An arginine on a loop stands out at this site on an anti-sigma factor antagonist from Planctomycetota, a charged side chain set among largely hydrophobic helical surfaces. The binder is a helical minibinder of 81 residues. Nothing here is measured: all structures and all effects on binding come from computation.

Target sequence: MPYSLSKHGAAVVAHLTGTVSGSDWVKLIDDLDELIGRGPSRVVLDLTDLESIDSSGLGSIVQLVSRCRMRGSAVGIANPNAFVTGVLEVTRLDQWIGVSKTVDQAIADVGMTS

Starting binder: SDEELYEEIKRIADENYDGGEALAVVLFEIRKEFDPEEILEDAKEFRKRVEENPNLFNDSAIKLLDDIASILEVIIELKKQ

At the start, the binder's helix 2 lies along the target's Leu58, Gly59, Val62 and Leu93. Helix 3 runs from the target's Arg92 to its Phe83, and helix 4 reaches its Ile53 to Ser55. Each variant is made from, and compared with, the parent sequence, meaning the best design so far.

What happens to binding when the binder carries L27K+I39E?

Result: Predicted binding deteriorates sharply, and the parent sequence stays. In helix 2, Leu27 grazes the target's Thr91, while Ile39 in helix 3 rests against its Arg92. The variant cannot be placed reliably on the target. Glutamate might seem a natural partner for arginine, but putting charges at two hydrophobic positions may disrupt packing.

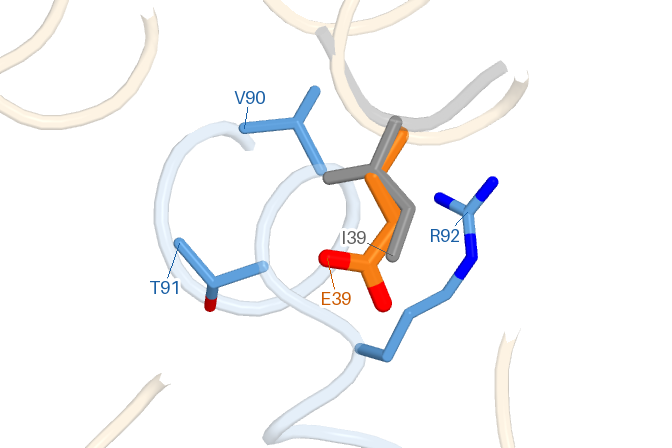
I39E beside the target's Val90, Thr91 and Arg92, with the old side chain gray, the new one orange and target residues blue. The close-ups each come from a single predicted structure, whose polar contacts are dashed; the text follows the consensus of the predictions, so the two can differ.

What is I9L+Y17L+V25P+E33F likely to do to binding?

Result: Likely enhance it, and this variant becomes the parent sequence. Position 9 is in helix 1, 17 in a loop, and 25 and 33 in helix 2. None holds a steady contact with the target before or after, so the contacts do not explain the gain.

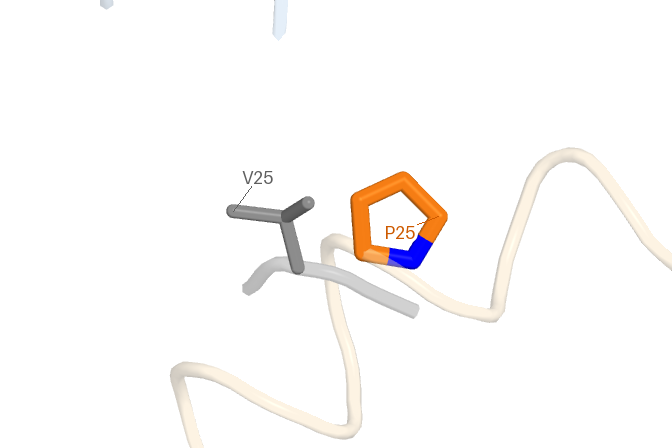
V25P, with no target residue near enough to be drawn.

If F34V were the only difference from the parent sequence, would binding remain the same?

Result: No, it is predicted to decrease, so Phe34 stays. This binder loop residue lies against the target's Arg92 and Gln95. Valine keeps only Arg92, and the binder's Ile39 loses its own contact with that arginine. A short, branched side chain probably cannot cover the same surface as the ring.

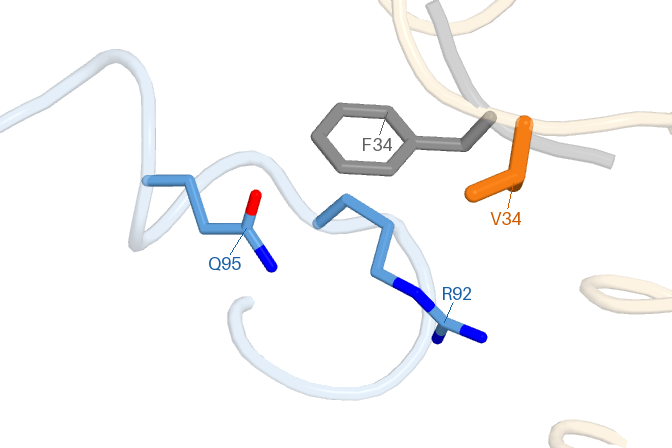
F34V with the target's Arg92 and Gln95.

Does L23A+D42N damage binding to the target?

Result: It does; predicted binding suffers badly, and the variant is dropped. Leu23 in helix 2 meets the target's Ser55 and Leu58, while Asp42 in helix 3 touches Val90 and forms a salt bridge with Arg92. No dependable complex emerges once both change. Alanine removes hydrophobic bulk and asparagine removes the charge, and either loss could be responsible.

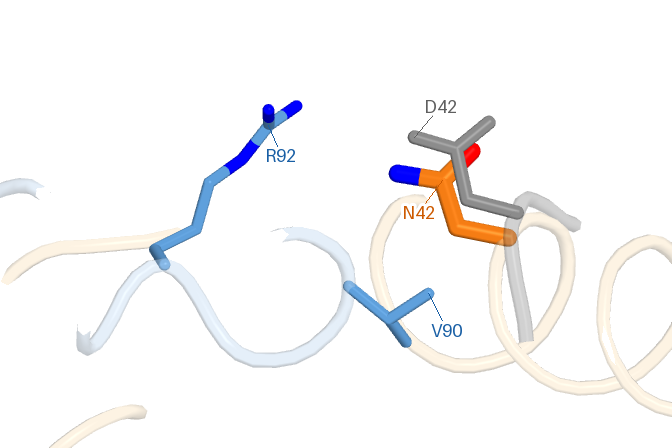
D42N with the target's Val90 and Arg92.

Could F46W weaken the interaction with the target?

Result: Yes, it likely weakens it, and Phe46 is retained. From helix 3, phenylalanine covers the target's Phe83, Gly86, Val87 and Val90. Tryptophan keeps only Gly86 and Val90, and the binder's Val50 also loses Phe83. The larger ring system may fit poorly against this helix.

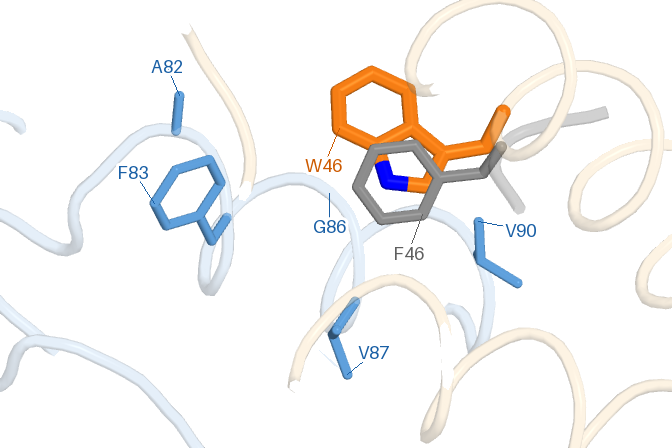
F46W with the target's Ala82, Phe83, Gly86, Val87 and Val90.

What happens to binding with L27H+E38Q?

Result: Binding probably deteriorates, so neither edit is kept. Histidine in helix 2 gives up Leu27's faint contact with the target's Thr91. Position 38 in helix 3 only brushes the target's Arg92, whether as glutamate or glutamine. Lost hydrophobic packing or lost charge attraction could contribute, but these small contact changes settle little.

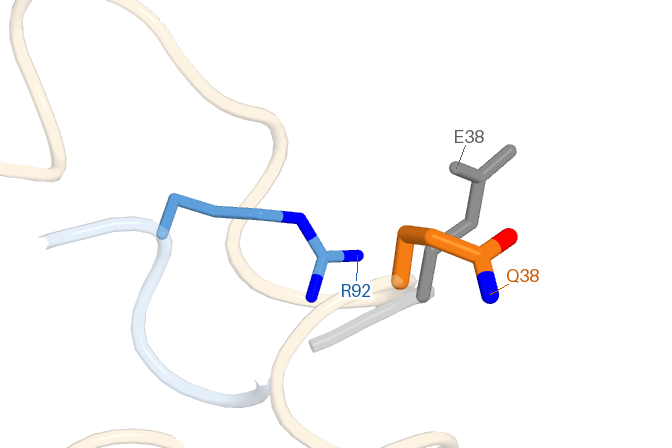
E38Q with the target's Arg92.

What is G19L+I68L likely to do to binding?

Result: Likely diminish it, and the parent sequence stands. In a binder loop, Leu19 presses on the target's Ser55, which glycine only skims. In helix 4, Leu68 keeps a light touch on the target's Thr91 but not Val87, and the binder's Ile30 loses the target's Leu93. Glycine may allow a loop shape that larger residues strain, though the edits cannot be separated.

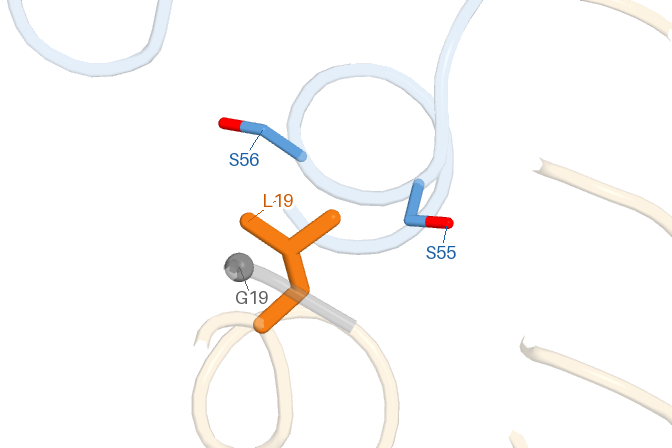
G19L with the target's Ser55 and Ser56.

With D42N+S60M+A61V+L64Y as the only differences, would binding remain the same?

Result: No, it is predicted to fall steeply, and the edits are discarded. Asn42 loses the salt bridge to the target's Arg92. In helix 4, Met60 makes no steady contact, Val61 meets the target's Phe83 as alanine does, and Tyr64 loses Leu64's contacts with the target's Ile53 and Phe83. The missing charge and the bulky tyrosine are both plausible causes.

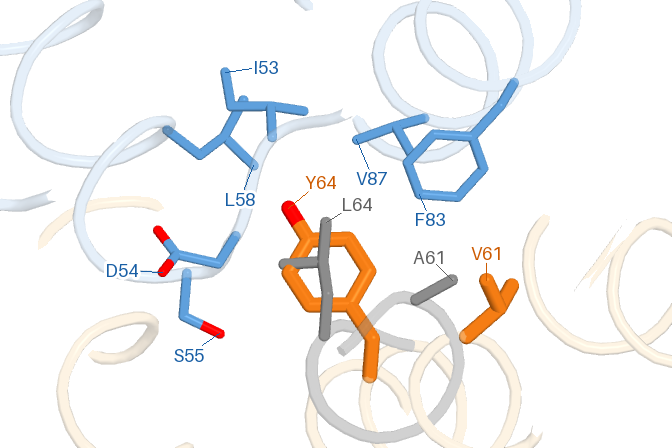
L64Y and A61V with the target's Ile53, Asp54, Ser55, Leu58, Phe83 and Val87.

Is I39M+L65I+D67N+I68D harmful to binding?

Result: It is; modelled binding suffers greatly, and nothing is carried forward. Met39 stays against the target's Arg92 and trades Val90 for Thr91. In helix 4, position 65 loses the target's Phe83, position 67 loses its hydrogen bond to Ser55, and Asp68 brings a charge near Val90. The binder's Leu64 also loses the target's Ile53 and Phe83, suggesting that this helix sits less well.

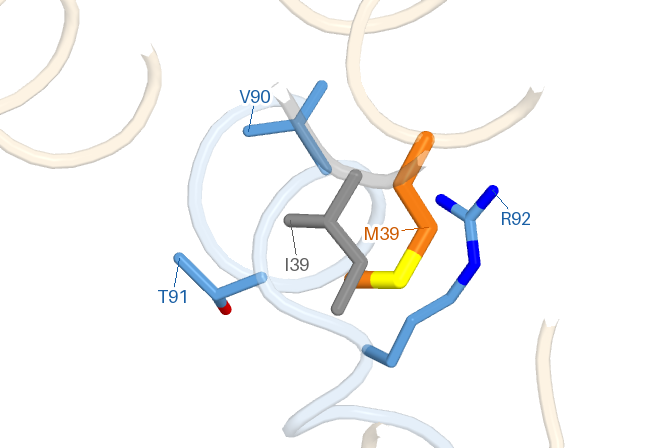
I39M with the target's Val90, Thr91 and Arg92.

Could D67R weaken the interaction?

Result: Yes, it likely weakens it, so Asp67 remains. This helix 4 aspartate accepts a hydrogen bond from the target's Ser55, whereas arginine only skirts the serine. The binder's Val50 also loses the target's Phe83. A short acceptor seems to suit this spot better than a long, positively charged donor.

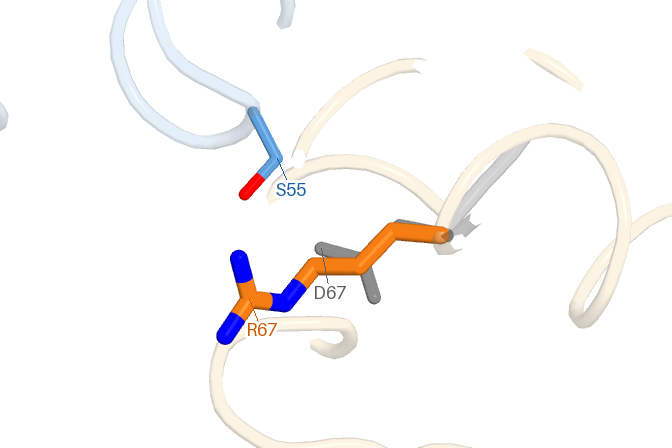
D67R with the target's Ser55.

How does binding respond to D42M+D67T?

Result: It probably deteriorates severely, and the parent sequence is unchanged. The edits remove the binder's acidic partners for the target's Arg92 and Ser55, and the prediction settles on no trustworthy arrangement. Methionine cannot form a salt bridge, and threonine may be a poorer partner for the serine, but their shares of the loss are unknown.

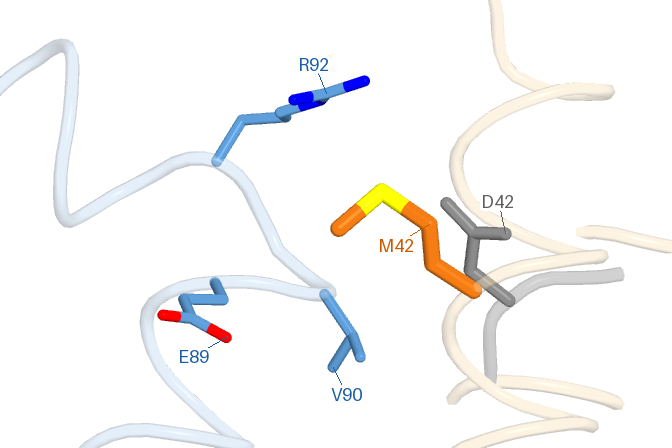
D42M with the target's Glu89, Val90 and Arg92.

What is F34L likely to do to binding?

Result: Likely diminish it, so the loop keeps Phe34. Like valine, leucine holds the target's Arg92 but loses Gln95, and a new contact between the binder's Pro25 and the target's Gln63 does not compensate. Both substitutions suggest that hydrophobicity alone is insufficient and that the broad aromatic ring matters.

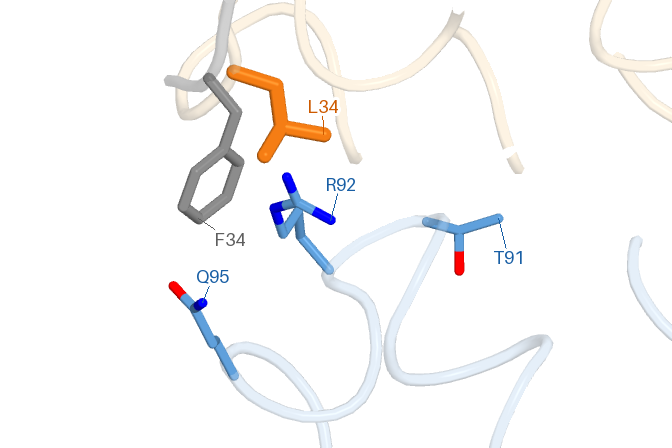
F34L with the target's Thr91, Arg92 and Gln95.

If V50T were the only change, would binding remain the same?

Result: No, it is expected to decrease, and Val50 stays. This helix 3 valine leans on the target's Phe83, and threonine loses that contact, although helix 2 gains some elsewhere. The two side chains are similar in shape, so the likely problem is a hydroxyl replacing a methyl beside an aromatic ring.

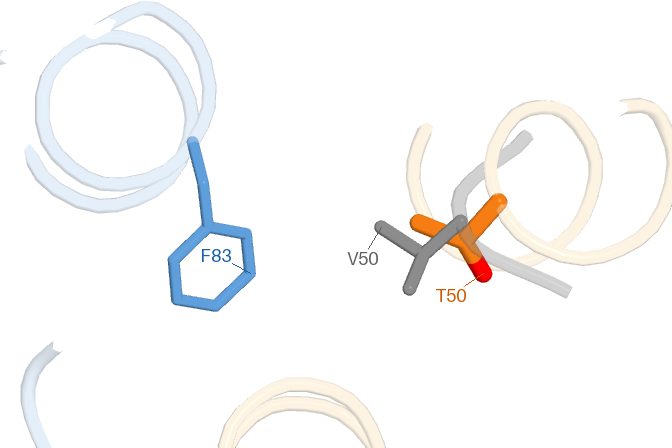
V50T with the target's Phe83.

Does G19N+A22L+L27G+L64M damage binding?

Result: It does; predicted binding suffers, and the variant is set aside. Asn19 in the loop and Leu22 in helix 2 make firmer contact with the target's Ser55 and Ser56, respectively. Met64 keeps leucine's partners and adds the target's Leu58, while Gly27 loses a faint touch on Thr91. The contacts do not explain the decline, though glycine may destabilize helix 2.

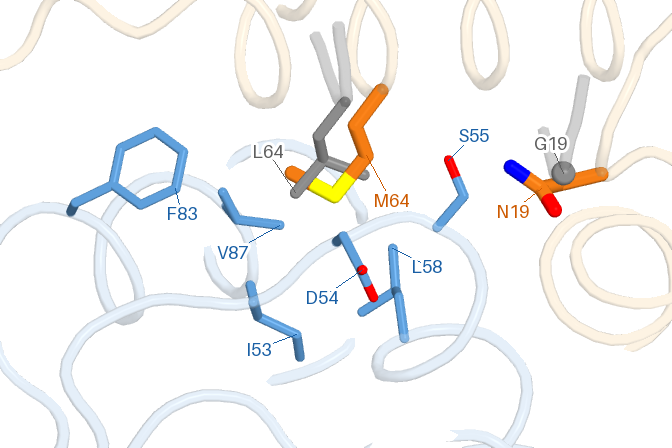
L64M and G19N with the target's Ile53, Asp54, Ser55, Leu58, Phe83 and Val87.

Could E29V weaken the interaction with the target?

Result: Unlikely; it should strengthen it, and this variant becomes the parent sequence. Glu29 in helix 2 has no steady partner, whereas valine nestles against the target's Leu93 and Trp96. A nonpolar side chain plausibly suits this greasy patch better than a charge. Elsewhere, the binder's Pro25 gains the target's Gly59, Val62 and Gln63, while its Val26, Ile30 and Phe46 lose Val62, Leu93 and Phe83, respectively.

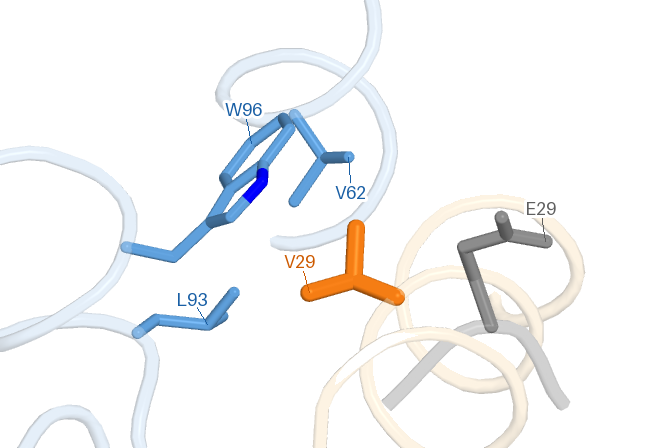
E29V with the target's Val62, Leu93 and Trp96.

What happens to binding when the binder carries L23T+I39N?

Result: Predicted binding deteriorates markedly, and both edits are dropped. Thr23 still meets the target's Ser55. Asn39 loses the target's Thr91 but forms hydrogen bonds to Arg92 and the backbone of Val90. Meanwhile, the binder's Leu64 and Leu65 lose the target's Leu58 and Val87. The new bonds may not repay the cost of making two hydrophobic positions polar.

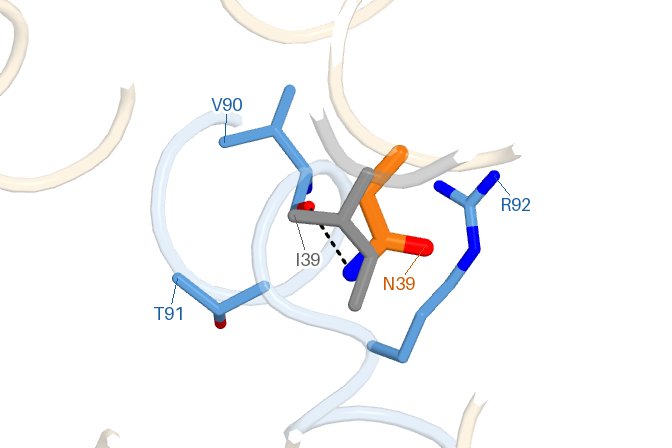
I39N with the target's Val90, Thr91 and Arg92.

What is Y6R+L64Y+L65I+D67L likely to do to binding?

Result: Likely diminish it greatly, so the parent sequence holds. Arg6 in helix 1 loses a slight contact with the target's Gln63. Tyr64 keeps only the target's Val87, giving up Ile53, Asp54, Ser55 and Leu58, and Ile65 loses Val87 and Val90. Position 67 only brushes the target's Ser55 either way. Poorer helix 4 packing is a likely cause, though no edit is isolated.

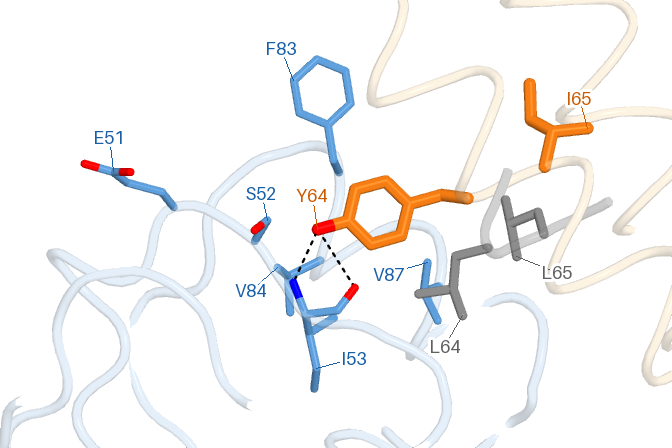
L64Y and L65I, with the old binder laid onto the new pose, beside the target's Glu51, Ser52, Ile53, Phe83, Val84 and Val87.

With I39V+F46Y as the only differences, would binding remain the same?

Result: No, it is predicted to increase, and this variant becomes the parent sequence. In helix 3, Val39 keeps the target's Arg92 but leaves Thr91, which the binder's Ile30 picks up. Tyr46 keeps the target's Val90 but not Gly86. Both edits largely preserve side-chain character; the contacts do not clearly explain the gain, and neither edit can take the credit alone.

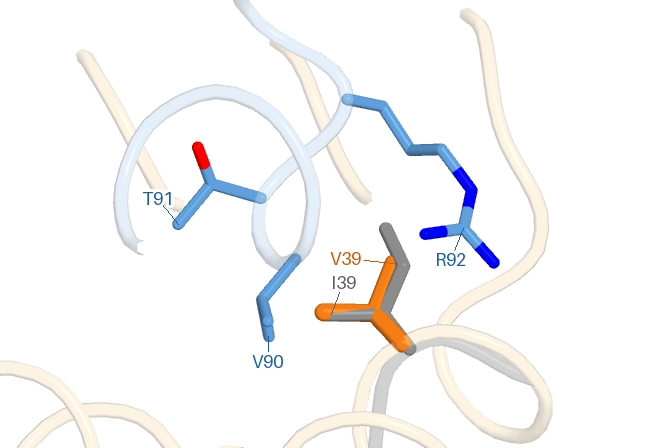
I39V with the target's Val90, Thr91 and Arg92.

Is V26W+V39L+F57M+L64K harmful to binding?

Result: It is; predicted binding suffers heavily, and the variant is discarded. In the parent sequence, Val26 sits against the target's Leu58 and Leu93, Val39 against Arg92, and Leu64 among Ile53, Leu58 and Val87, while the loop residue Phe57 grazes Phe83. The variant finds no reliable placement. Tryptophan may crowd helix 2's contact surface, and lysine may bury a charge.

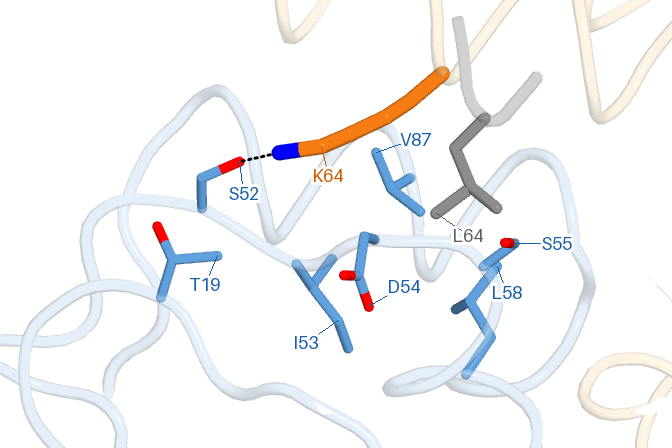
L64K with the target's Thr19, Ser52, Ile53, Asp54, Ser55, Leu58 and Val87.

The best design carries I9L+Y17L+V25P+E29V+E33F+I39V+F46Y. It is predicted to bind far better than the start, with a confidently modelled interface.

Final binder: SDEELYEELKRIADENLDGGEALAPVLFVIRKFFDPEEVLEDAKEYRKRVEENPNLFNDSAIKLLDDIASILEVIIELKKQ

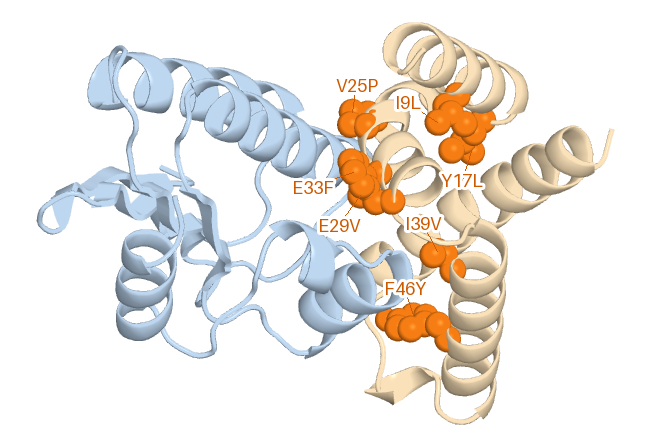
The final complex, with the target pale blue, the binder pale orange and side chains that differ from the start as orange spheres.

The predictions favor a mostly hydrophobic binder face with a well-placed acid. Around the target's Arg92, they favor Asp42 for the salt bridge, a compact nonpolar residue at 39, and an aromatic Phe34 that also reaches Gln95 and Trp96. Every variant lacking Asp42 fares far worse, though each carries other edits.

Along helix 2, the favored side chains are nonpolar: Leu23 by the target's Ser55, Pro25 by Gly59, Val62 and Gln63, Val26 and Val29 over Leu58, Leu93 and Trp96, Ile30 by Thr91, and Phe33 by Trp96. Of these, only Val29 has its benefit shown by a single edit. The target's Val90 accepts phenylalanine or tyrosine at binder position 46, while Leu64 and Leu65 cover the surface from the target's Ile53 to its Val87 and Val90.

Single edits argue against valine or leucine at binder position 34, tryptophan at 46, threonine at 50 and arginine at 67. Combined edits suggest, less firmly, avoiding polar residues at 23 and 39, tyrosine or lysine at 64, and isoleucine at 65. Extra contacts or hydrogen bonds alone do not ensure better predicted binding.